# Shaping an antibody interface against a YCII-related protein

The target was a YCII-related domain-containing protein, of which the chain used here may represent a single domain.

Target sequence: MKFLMLVFSDPARSSDEEPPVPIEQWVEEAYGSGKATDGDRLRPSAEARTIRRRDGEVRVTDGPATPAHVEIAGFDILECADMEEAIALAGRHPMATAGIIELRPAWPLDL

The site centred on a group of strands bearing Val7, Gly39, Asp40, Arg41, Ala73, Gly74 and Asp76. Around them lay a helix carrying Ile23, Glu24, Val27 and Tyr31, a loop and helix running from Leu42 to Glu47, and a segment from His93 to Ala98. The binder was an antibody Fv, numbered sequentially along each chain rather than by an antibody convention.

Starting design: VH: QVQLVQSGGGLVQPGGSLRVSCAASGFKLRDYGMDWVRQAPGKGFEWVGRSDFQTTRWTTEYAASVRGRFTISRHTSEDLLYLELNTVKTEDTAVYFCARLQGKVWFYDSPLSPLGIWGQGTMVTVSS VL: DIQMTQSPSSVSASVGDRVIITCRASQGIYKYLAWYQQKPGRAPRLLIYDASKLESGVPSRFSGRGSGTEFTLTINSLQPEDFATYYCQQYYDERTTFGGGTKVEIK

The predicted pose of the binder on its target:
């Protein structure tokens, strides 16, 4: 099953809690096993552009499509057997401790 | 106590090679991006290069003035960072500082960080 | 590369004076600007980051303002230990750059 793993920074979170594994080890476990296949970090939402087409006209505005209290900072694409495996993998990521991780199952198109 | 302790440096002839060392104390080098920055005598600062973790791997980036001649390396288990200066020129004469990016590498915006901790600096003199 | 222009290059001031240092970027850099203090023969010390955030342990007489292309460092009521050279740095681009410095000297 494919999952979008969204990584959020949480500026309100202040904690000295140590992540269970260093980021290098997490990457080796996830990408080395093929359970993560792609990912990257994102520049801050202030640098985003939001695009709409209305009445045949493309309109571009600065910033993200919706204001958020927490910021999307990165993503990974996971390939896990099920949600339980994806949760176990994501829970070991340092940003599960330092921030917030959201897992969204992909819904494949049958076209 | 969080600190960076530098060693190495000294006099080297043009075309020669030299290594500057940077030892992390009070924190784990594997958790942070690191910069090398130099200051020529009586001048301001010039960024030399960066060692950082980009999502899946450690990467190095260099200023155009040193690319192909300088190499940054990490010995992460020993908390050591090196700058190897090869094919040096008189223009490379400077005090070389290692500095730690303030953000930990797992914060995805960590490259947008100031340099919170600096080593004491190491003088490199390139002269015939 | 993004050019950082500092002004003035030097200032003579007395203890108790208010000192203002300006840094201008050649393009918009949002808030990604830091200020450093350097004394002769010493490593720089981070004072201000993200344009206006005070680094831990830095006296509150230091403050920063600005966004985009224009930034200021203000020293309210200059102290004897504040005579030093001050540098701005942009970290909007991975190819970080520094201003030319402002030397604050005793009058």
């Amino acid at each position: 099953m494919k999952f979008l793993m969204l990584v959020f920074s949480d500026p309100a979170r202040s904690s000295d809690e140590e992540p269970p594994v260093p980021i290098e080890q997490w990457v080796e476990e996830a990408y080395g096993s093929g359970k993560a296949t792609d990912g990257d970090r994102l520049r801050p939402s202030a640098e985003a552009r939001t695009i709409r087409r209305r009445d045949g006209e493309v309109r571009v505005t600065d910033g993200p499509a919706t204001p958020a209290h927490v910021e999307i900072a990165g993503f990974d694409i996971l390939e896990c057997a099920d949600m339980e495996e994806a949760i176990a993998l994501a829970g070991r990521h340092p940003m599960a401790t330092a921030g917030i991780i959201e897992l969204r199952p992909a819904w494949p198109l049958d076209l | 106590q969080v600190q960076l302790v530098q060693s190495g440096g000294g006099l080297v002839q043009p075309g020669g090679s030299l290594r500057v060392s940077c030892a992390a104390s009070g924190f784990k080098l594997r958790d942070y991006g690191m910069d090398w920055v130099r200051q020529a005598p009586g001048k301001g600062f010039e960024w030399v290069g960066r060692s950082d973790f980009q999502t899946t791997r450690w990467t190095t980036e260099y200023a155009a003035s040193v690319r192909g001649r300088f190499t940054i390396s990490r010995h992460t288990s020993e908390d050591l960072l090196y700058l190897e200066l090869n094919t040096v020129k008189t223009e490379d004469t400077a005090v070389y500082f290692c500095a730690r990016l303030q953000g930990k590498v797992w914060f995805y915006d960590s490259p947008l960080s100031p340099l919170g901790i600096w080593g004491q600096g190491t003088m490199v003199t390139v002269s015939s | 590369d993004i050019q950082m222009t500092q002004s003035p290059s030097s200032v003579s001031a007395s203890v108790g004076d208010r000192v203002i240092i300006t840094c201008r970027a050649s393009q918009g850099i949002y808030k990604y600007l830091a200020w450093y203090q350097q004394k002769p023969g010493r490593a720089p010390r981070l004072l201000i980051y993200d344009a206006s955030k005070l680094e831990s342990g830095v006296p509150s007489r230091f403050s920063g303002r600005g966004s985009g292309t224009e930034f200021t460092l203000t020293i309210n009521s200059l102290q004897p230990e504040d005579f030093a050279t001050y540098y701005c740095q942009q970290y909007y681009d991975e190819r970080t750059t520094f201003g030319g410095g402002t030397k604050v000297e005793i009058k």

All structures and binding effects described here were computed, and none was observed experimentally. Each step modified the current lead, initially the starting design, and was compared with it.

## CDR-H2 and the Ile23 helix

The first step made the heavy-chain substitution W58N, replacing a tryptophan that only grazed target Glu24. The mutation was predicted to spare affinity, and the lead was unchanged. Asn58 had no lasting contact and the pose shifted: heavy-chain contacts with target Pro22, Ile23 and Arg41 were lost, while the light chain gained contacts with Arg43 and Glu47. These changes may have offset one another.

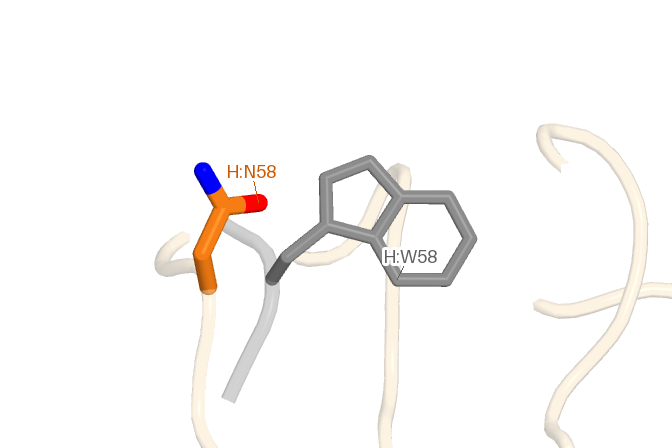
Heavy-chain W58N, with the old binder overlaid on the new pose, the old side chain gray and the new one orange; target residues, blue in the close-ups, are too distant to be drawn here. In every panel, a dashed line is a polar contact in that particular model; the description keeps to bonds found in a majority of the models.

The next step combined heavy-chain R30N and T56M. Arg30 had rested against target Pro22, and Thr56 against Val27 and Tyr31. In the model, the variant looked like a worse binder than the current lead and was set aside. It could not be placed reliably on the target, so the contacts offered no explanation, and neither substitution could be singled out.

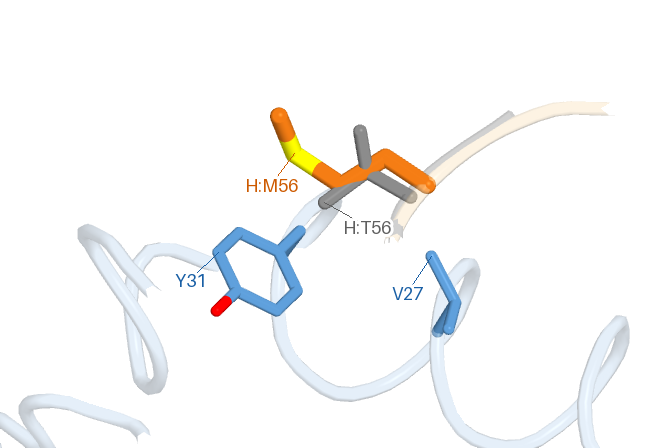
Heavy-chain T56M with target Val27 and Tyr31.

## CDR-H3 and the central strands

Heavy-chain Y108S removed a ring that lay against target Val7, Asp40, Arg41, Ala73, Gly74 and His93 and was hydrogen-bonded to Asp76. Predicted affinity roughly matched that of the current lead, which was retained. Ser108 touched Ala73 and formed a hydrogen bond to its backbone, which perhaps compensated for the lost ring.

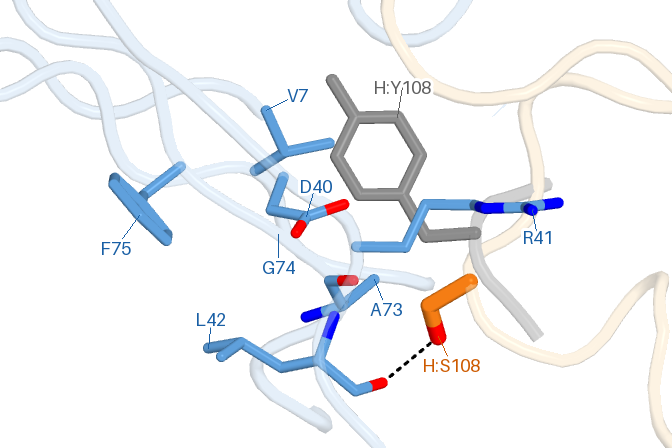
Heavy-chain Y108S with target residues including Val7, Arg41, Ala73 and Gly74.

Heavy-chain F53Y and P111S were then introduced together. Phe53 had covered target Ile23, Glu24 and Val27, while Pro111 leaned on Arg41. The prediction was essentially no change in binding, and neither was kept. Tyr53 preserved the helix contacts, as might be expected of a similar ring. Ser111 gained a hydrogen bond to Arg41, but heavy-chain Asp52 lost its salt bridge to that residue and Trp106 lost contact with Ile23, plausibly cancelling any benefit.

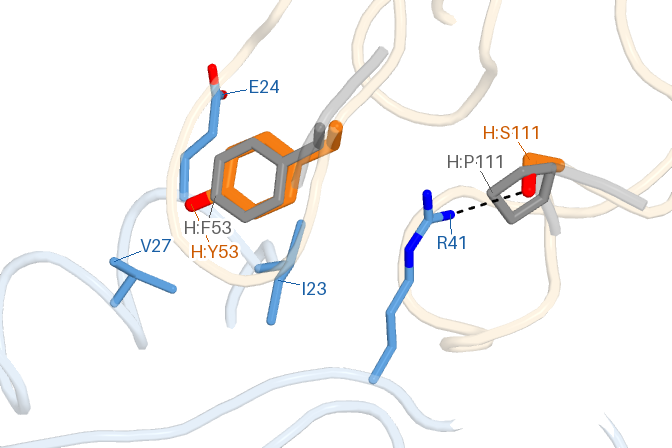
Heavy-chain F53Y and P111S with target Ile23, Glu24, Val27 and Arg41.

Heavy-chain Y108T, again replacing the ring over the strands, was paired with light-chain Y30W, whose tyrosine lay on target Ala46 and Glu47. The pair made computed binding little different, and the lead stood. Thr108 touched Arg41 and Ala73 and, like serine, bonded to the Ala73 backbone. Trp30 kept the tyrosine's contacts, and heavy-chain Leu112 reached Arg43. A small hydroxyl-bearing residue again appeared workable at position 108.

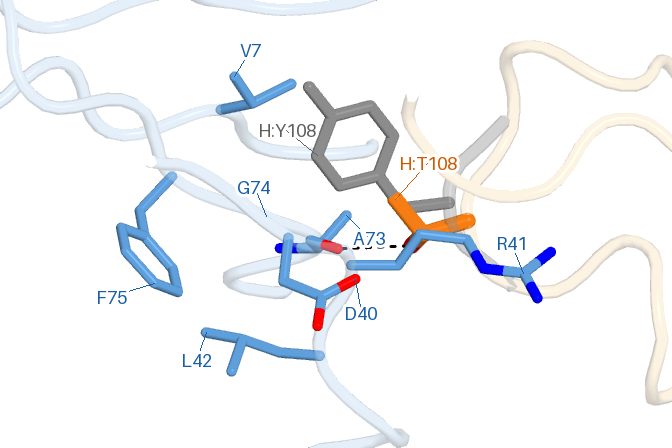
Heavy-chain Y108T with target residues including Arg41, Leu42, Ala73 and Gly74.

Heavy-chain D52S and Y108D replaced, respectively, the salt-bridge partner of target Arg41 and the same central tyrosine. The combination was predicted to compromise affinity severely and was discarded. No dependable pose emerged. A carboxylate near target Asp40 and Asp76 would plausibly be repelled, and earlier variants had tolerated losing the Asp52 bridge, so suspicion fell on Asp108, although it was not tested alone.

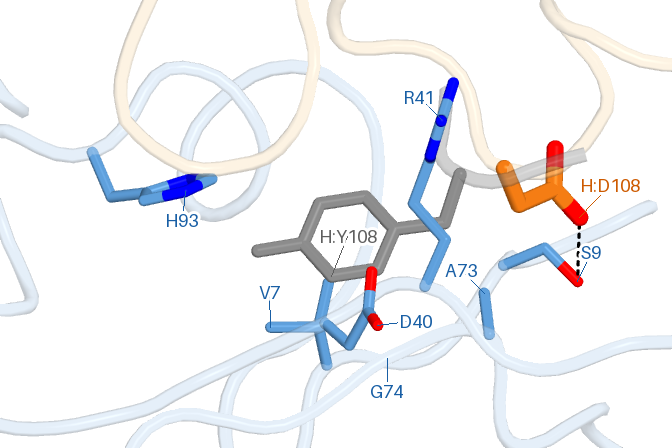
Heavy-chain Y108D with target residues including Val7, Asp40, Arg41 and His93.

## Around Arg41 and Arg43

The following step joined heavy-chain D109N and P111D. Asp109 had made no persistent contact, whereas Pro111 lay against target Arg41. The variant looked, computationally, like a better binder and became the current lead. Asp111 formed a salt bridge with Arg41, as did light-chain Glu94, while the heavy-chain Asp52 bridge disappeared. Asn109 brushed Leu42 and Ala73. Better polar pairing around the arginine, removal of the charge at 109, or both could have accounted for the gain.

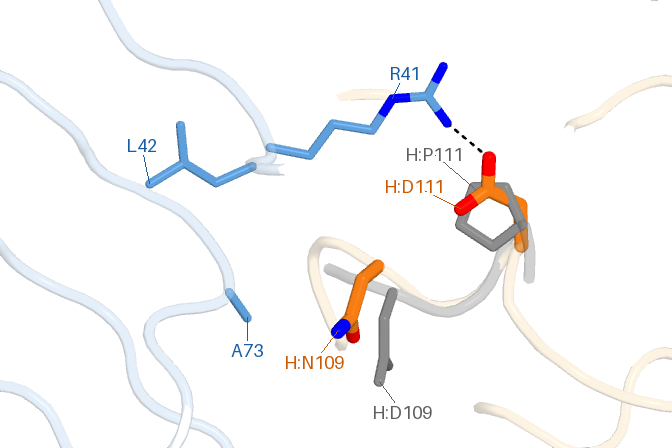
Heavy-chain P111D and D109N with target Arg41, Leu42 and Ala73.

Light-chain Y92F removed the hydroxyl from a tyrosine that touched and hydrogen-bonded to target Glu47 and also made a backbone hydrogen bond with Arg43. Modelled affinity was about level with the current lead, so tyrosine stayed. Phe92 retained only the backbone bond, suggesting that the Glu47 interaction contributed little.

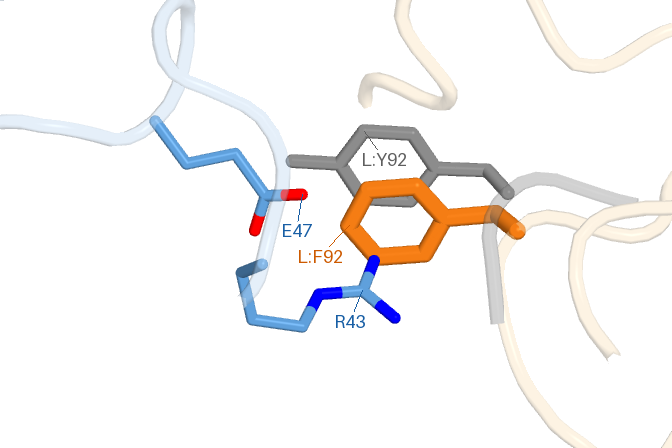
Light-chain Y92F with target Arg43 and Glu47.

Heavy-chain D111Q exchanged the aspartate paired with target Arg41 for a neutral amide. No appreciable change in binding was predicted, and Asp111 remained. Gln111 lay along Arg41 and hydrogen-bonded to it, so a formal charge seemed unnecessary here, at least with Asn109 present.

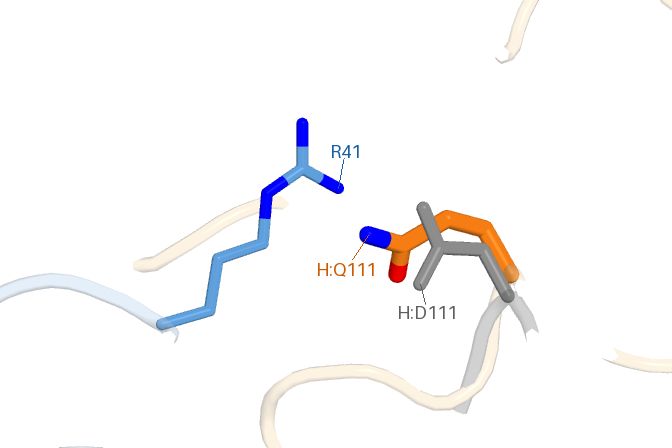
Heavy-chain D111Q with target Arg41.

## CDR-H2 between strand and helix

Heavy-chain T55V replaced a threonine hydrogen-bonded to target Asp40 with a nonpolar residue of similar shape. The substitution made predicted binding stronger and was carried forward. Val55 sat against Asp40 without the hydrogen bond. Burying a hydroxyl costs its interactions with water, and the threonine's bond may not have repaid that cost.

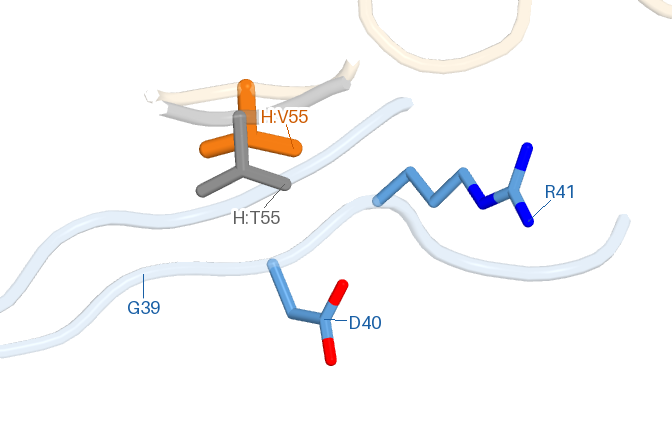
Heavy-chain T55V with target Gly39, Asp40 and Arg41.

Heavy-chain R30S and F53L came next. Arg30 now only skimmed target Pro22 and Glu24, while Phe53 still spanned Ile23, Glu24 and Val27. The mutations were predicted to compromise affinity and were not adopted. Ser30 stayed marginally in contact with Glu24, and Leu53 reached only Ile23, although heavy-chain Val55 gained Gly39. Reduced coverage of the helix was a likely cause, but the loss of Arg30 could also have mattered.

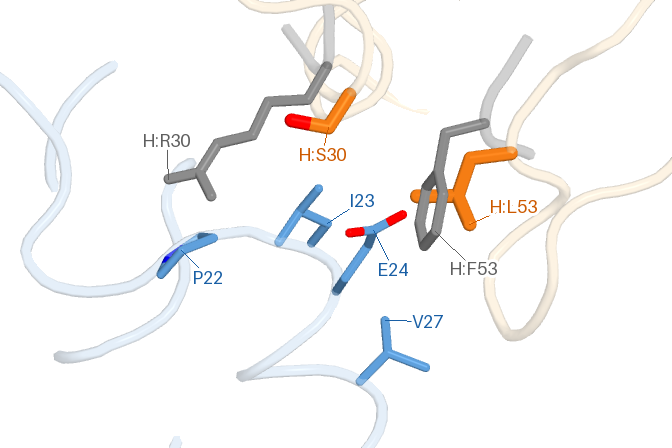
Heavy-chain F53L and R30S with target Pro22, Ile23, Glu24 and Val27.

Heavy-chain F53Q, made alone, put an amide in place of the ring on target Ile23, Glu24 and Val27. In the prediction, this variant looked like a far worse binder than the current lead, and Phe53 was retained. Its position on the target could not be established. Together with the tyrosine and leucine variants, the result suggested that this largely nonpolar helix face preferred a broad aromatic partner.

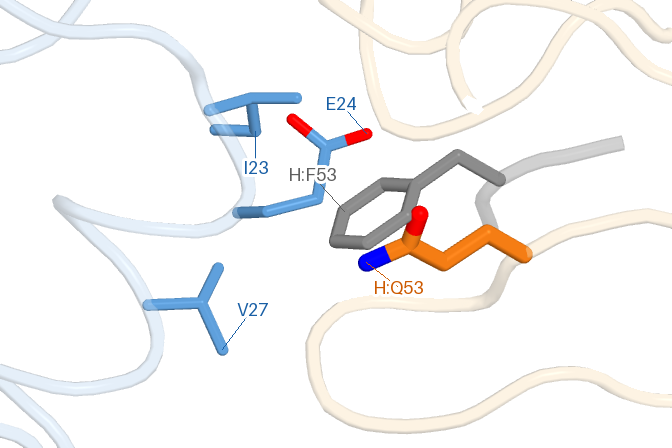
Heavy-chain F53Q with target Ile23, Glu24 and Val27.

Heavy-chain T56I enlarged the residue lying on target Val27 and Tyr31. Computed affinity approximately matched that of the current lead, which was kept. Ile56 touched the same residues, implying that a branched nonpolar side chain fitted but added little.

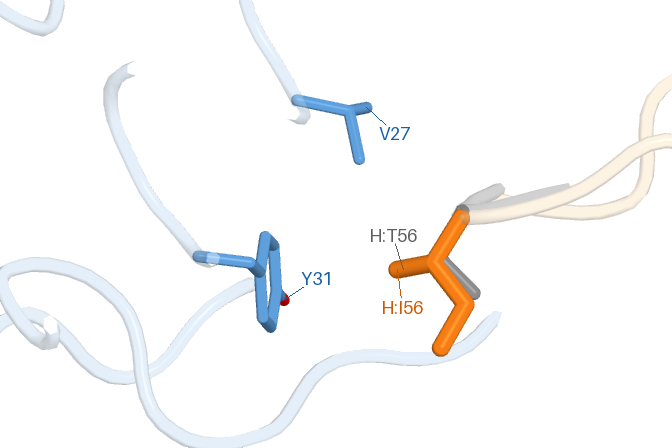
Heavy-chain T56I with target Val27 and Tyr31.

## CDR-H3 and the light-chain edge

Heavy-chain Y108F was combined with light-chain Y30S. In the current lead, Tyr108 lay across the strands and target Met95 and hydrogen-bonded to Asp76 and His93, while Tyr30 covered Ala46 and Glu47. The result was a much worse predicted binder, which was rejected. Phe108 kept Val7, Arg41, Ala73 and Gly74 but lost Met95 and the hydrogen bonds, and Ser30 had no stable contact. Heavy-chain Val55 gained Gly39, but Asn109 left Ala73 and light-chain Glu94 lost its Arg41 bridge. Either substitution could have been responsible; notably, the tolerated serine and threonine at 108 had both retained a hydrogen bond to the target.

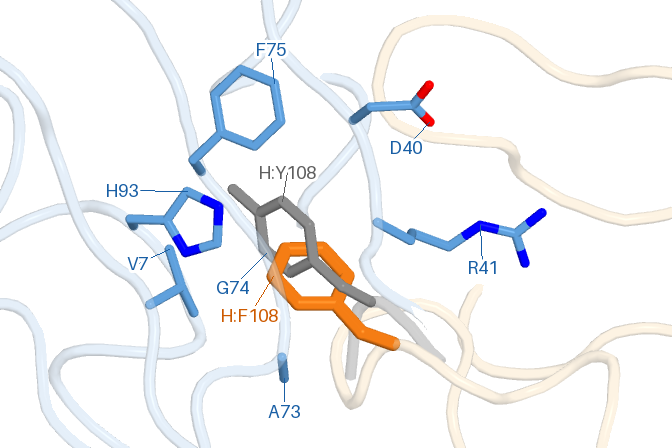
Heavy-chain Y108F with target residues including Val7, Arg41, Ala73 and His93.

Heavy-chain R30Y, at the fringe near target Pro22 and Glu24, was paired with light-chain Y32L, which replaced a ring lying on Pro44. Together they made modelled binding weaker, and the lead was unchanged. Heavy-chain Tyr30 only grazed Glu24 and light-chain Leu32 scarcely reached Pro44, while heavy-chain Val55 again gained Gly39. Aromatic rings stack well on proline, so losing that contact may have hurt, though the removal of Arg30 was another candidate.

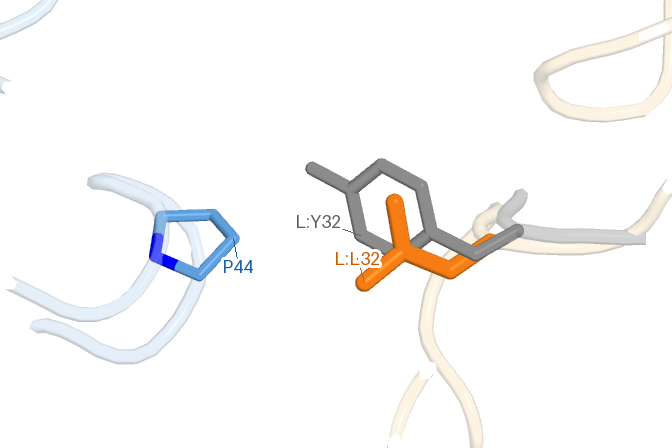
Light-chain Y32L with target Pro44.

Heavy-chain F107G and light-chain Y92L each removed a ring. Phe107 had rested on target Met95 and Ala98; Tyr92 had touched Arg43, bonded with it through the backbone and hydrogen-bonded to Glu47. The mutations were predicted to boost affinity, and both entered the lead. Gly107 only brushed Ala73 and Met95, and Leu92 kept just the backbone bond. These sparser contacts did not explain the gain. Glycine may have let CDR-H3 settle more comfortably, but the contributions were not separated.

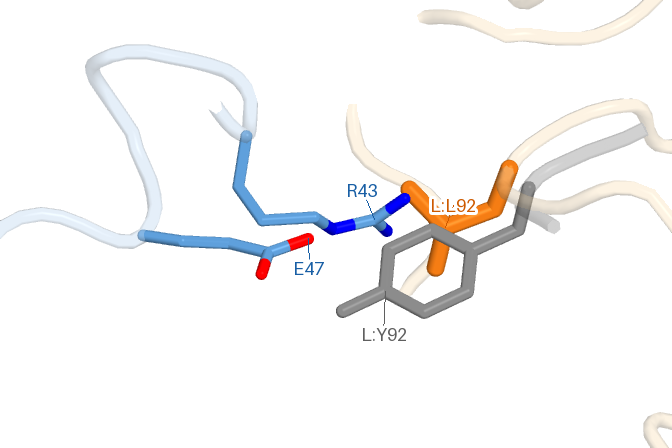
Light-chain Y92L with target Arg43 and Glu47.

## The interface as a whole

The best design carried heavy-chain T55V, F107G, D109N and P111D with light-chain Y92L. It was predicted to bind far better than the starting design, with moderate confidence in the modelled interface.

Final design: VH: QVQLVQSGGGLVQPGGSLRVSCAASGFKLRDYGMDWVRQAPGKGFEWVGRSDFQVTRWTTEYAASVRGRFTISRHTSEDLLYLELNTVKTEDTAVYFCARLQGKVWGYNSDLSPLGIWGQGTMVTVSS VL: DIQMTQSPSSVSASVGDRVIITCRASQGIYKYLAWYQQKPGRAPRLLIYDASKLESGVPSRFSGRGSGTEFTLTINSLQPEDFATYYCQQYLDERTTFGGGTKVEIK

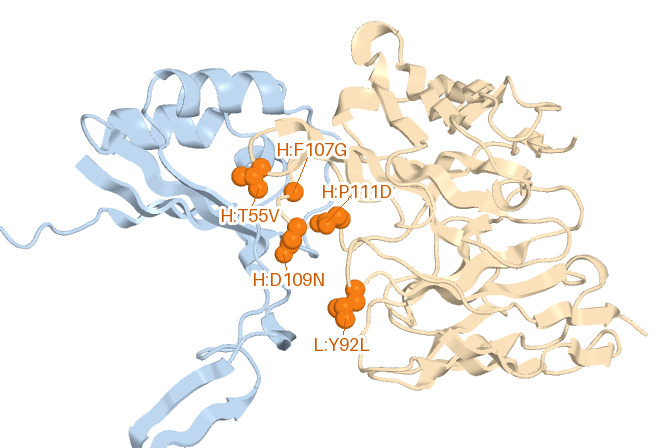
The final complex, with the target pale blue, the binder pale orange and side chains that differ from the start shown as orange spheres.

The predictions favored polar partners around target Arg41, supplied in the final model by heavy-chain Gln54, aspartate at 111 (where glutamine also served) and light-chain Glu94. Beside them, they favored nonpolar valine at heavy-chain 55 and an aromatic ring at 53 over target Ile23 and Val27, with threonine or isoleucine at 56. Heavy-chain 108 appeared to suit a neutral hydrogen-bonding side chain, with tyrosine reaching target Asp76 and His93. Heavy-chain Trp106, never varied, covered target Pro19, Ile23, Pro94 and Met95. Rings were dispensable at heavy-chain 107 and at light-chain 92, where the backbone bond with Arg43 persisted throughout.

The clearest thing to avoid was glutamine in place of heavy-chain Phe53. On the less certain evidence of paired substitutions, the predictions also disfavored leucine at that position, aspartate or phenylalanine at heavy-chain 108, methionine at 56, replacement of heavy-chain Arg30, and loss of the light-chain rings at 30 and 32 that covered target Pro44, Ala46 and Glu47.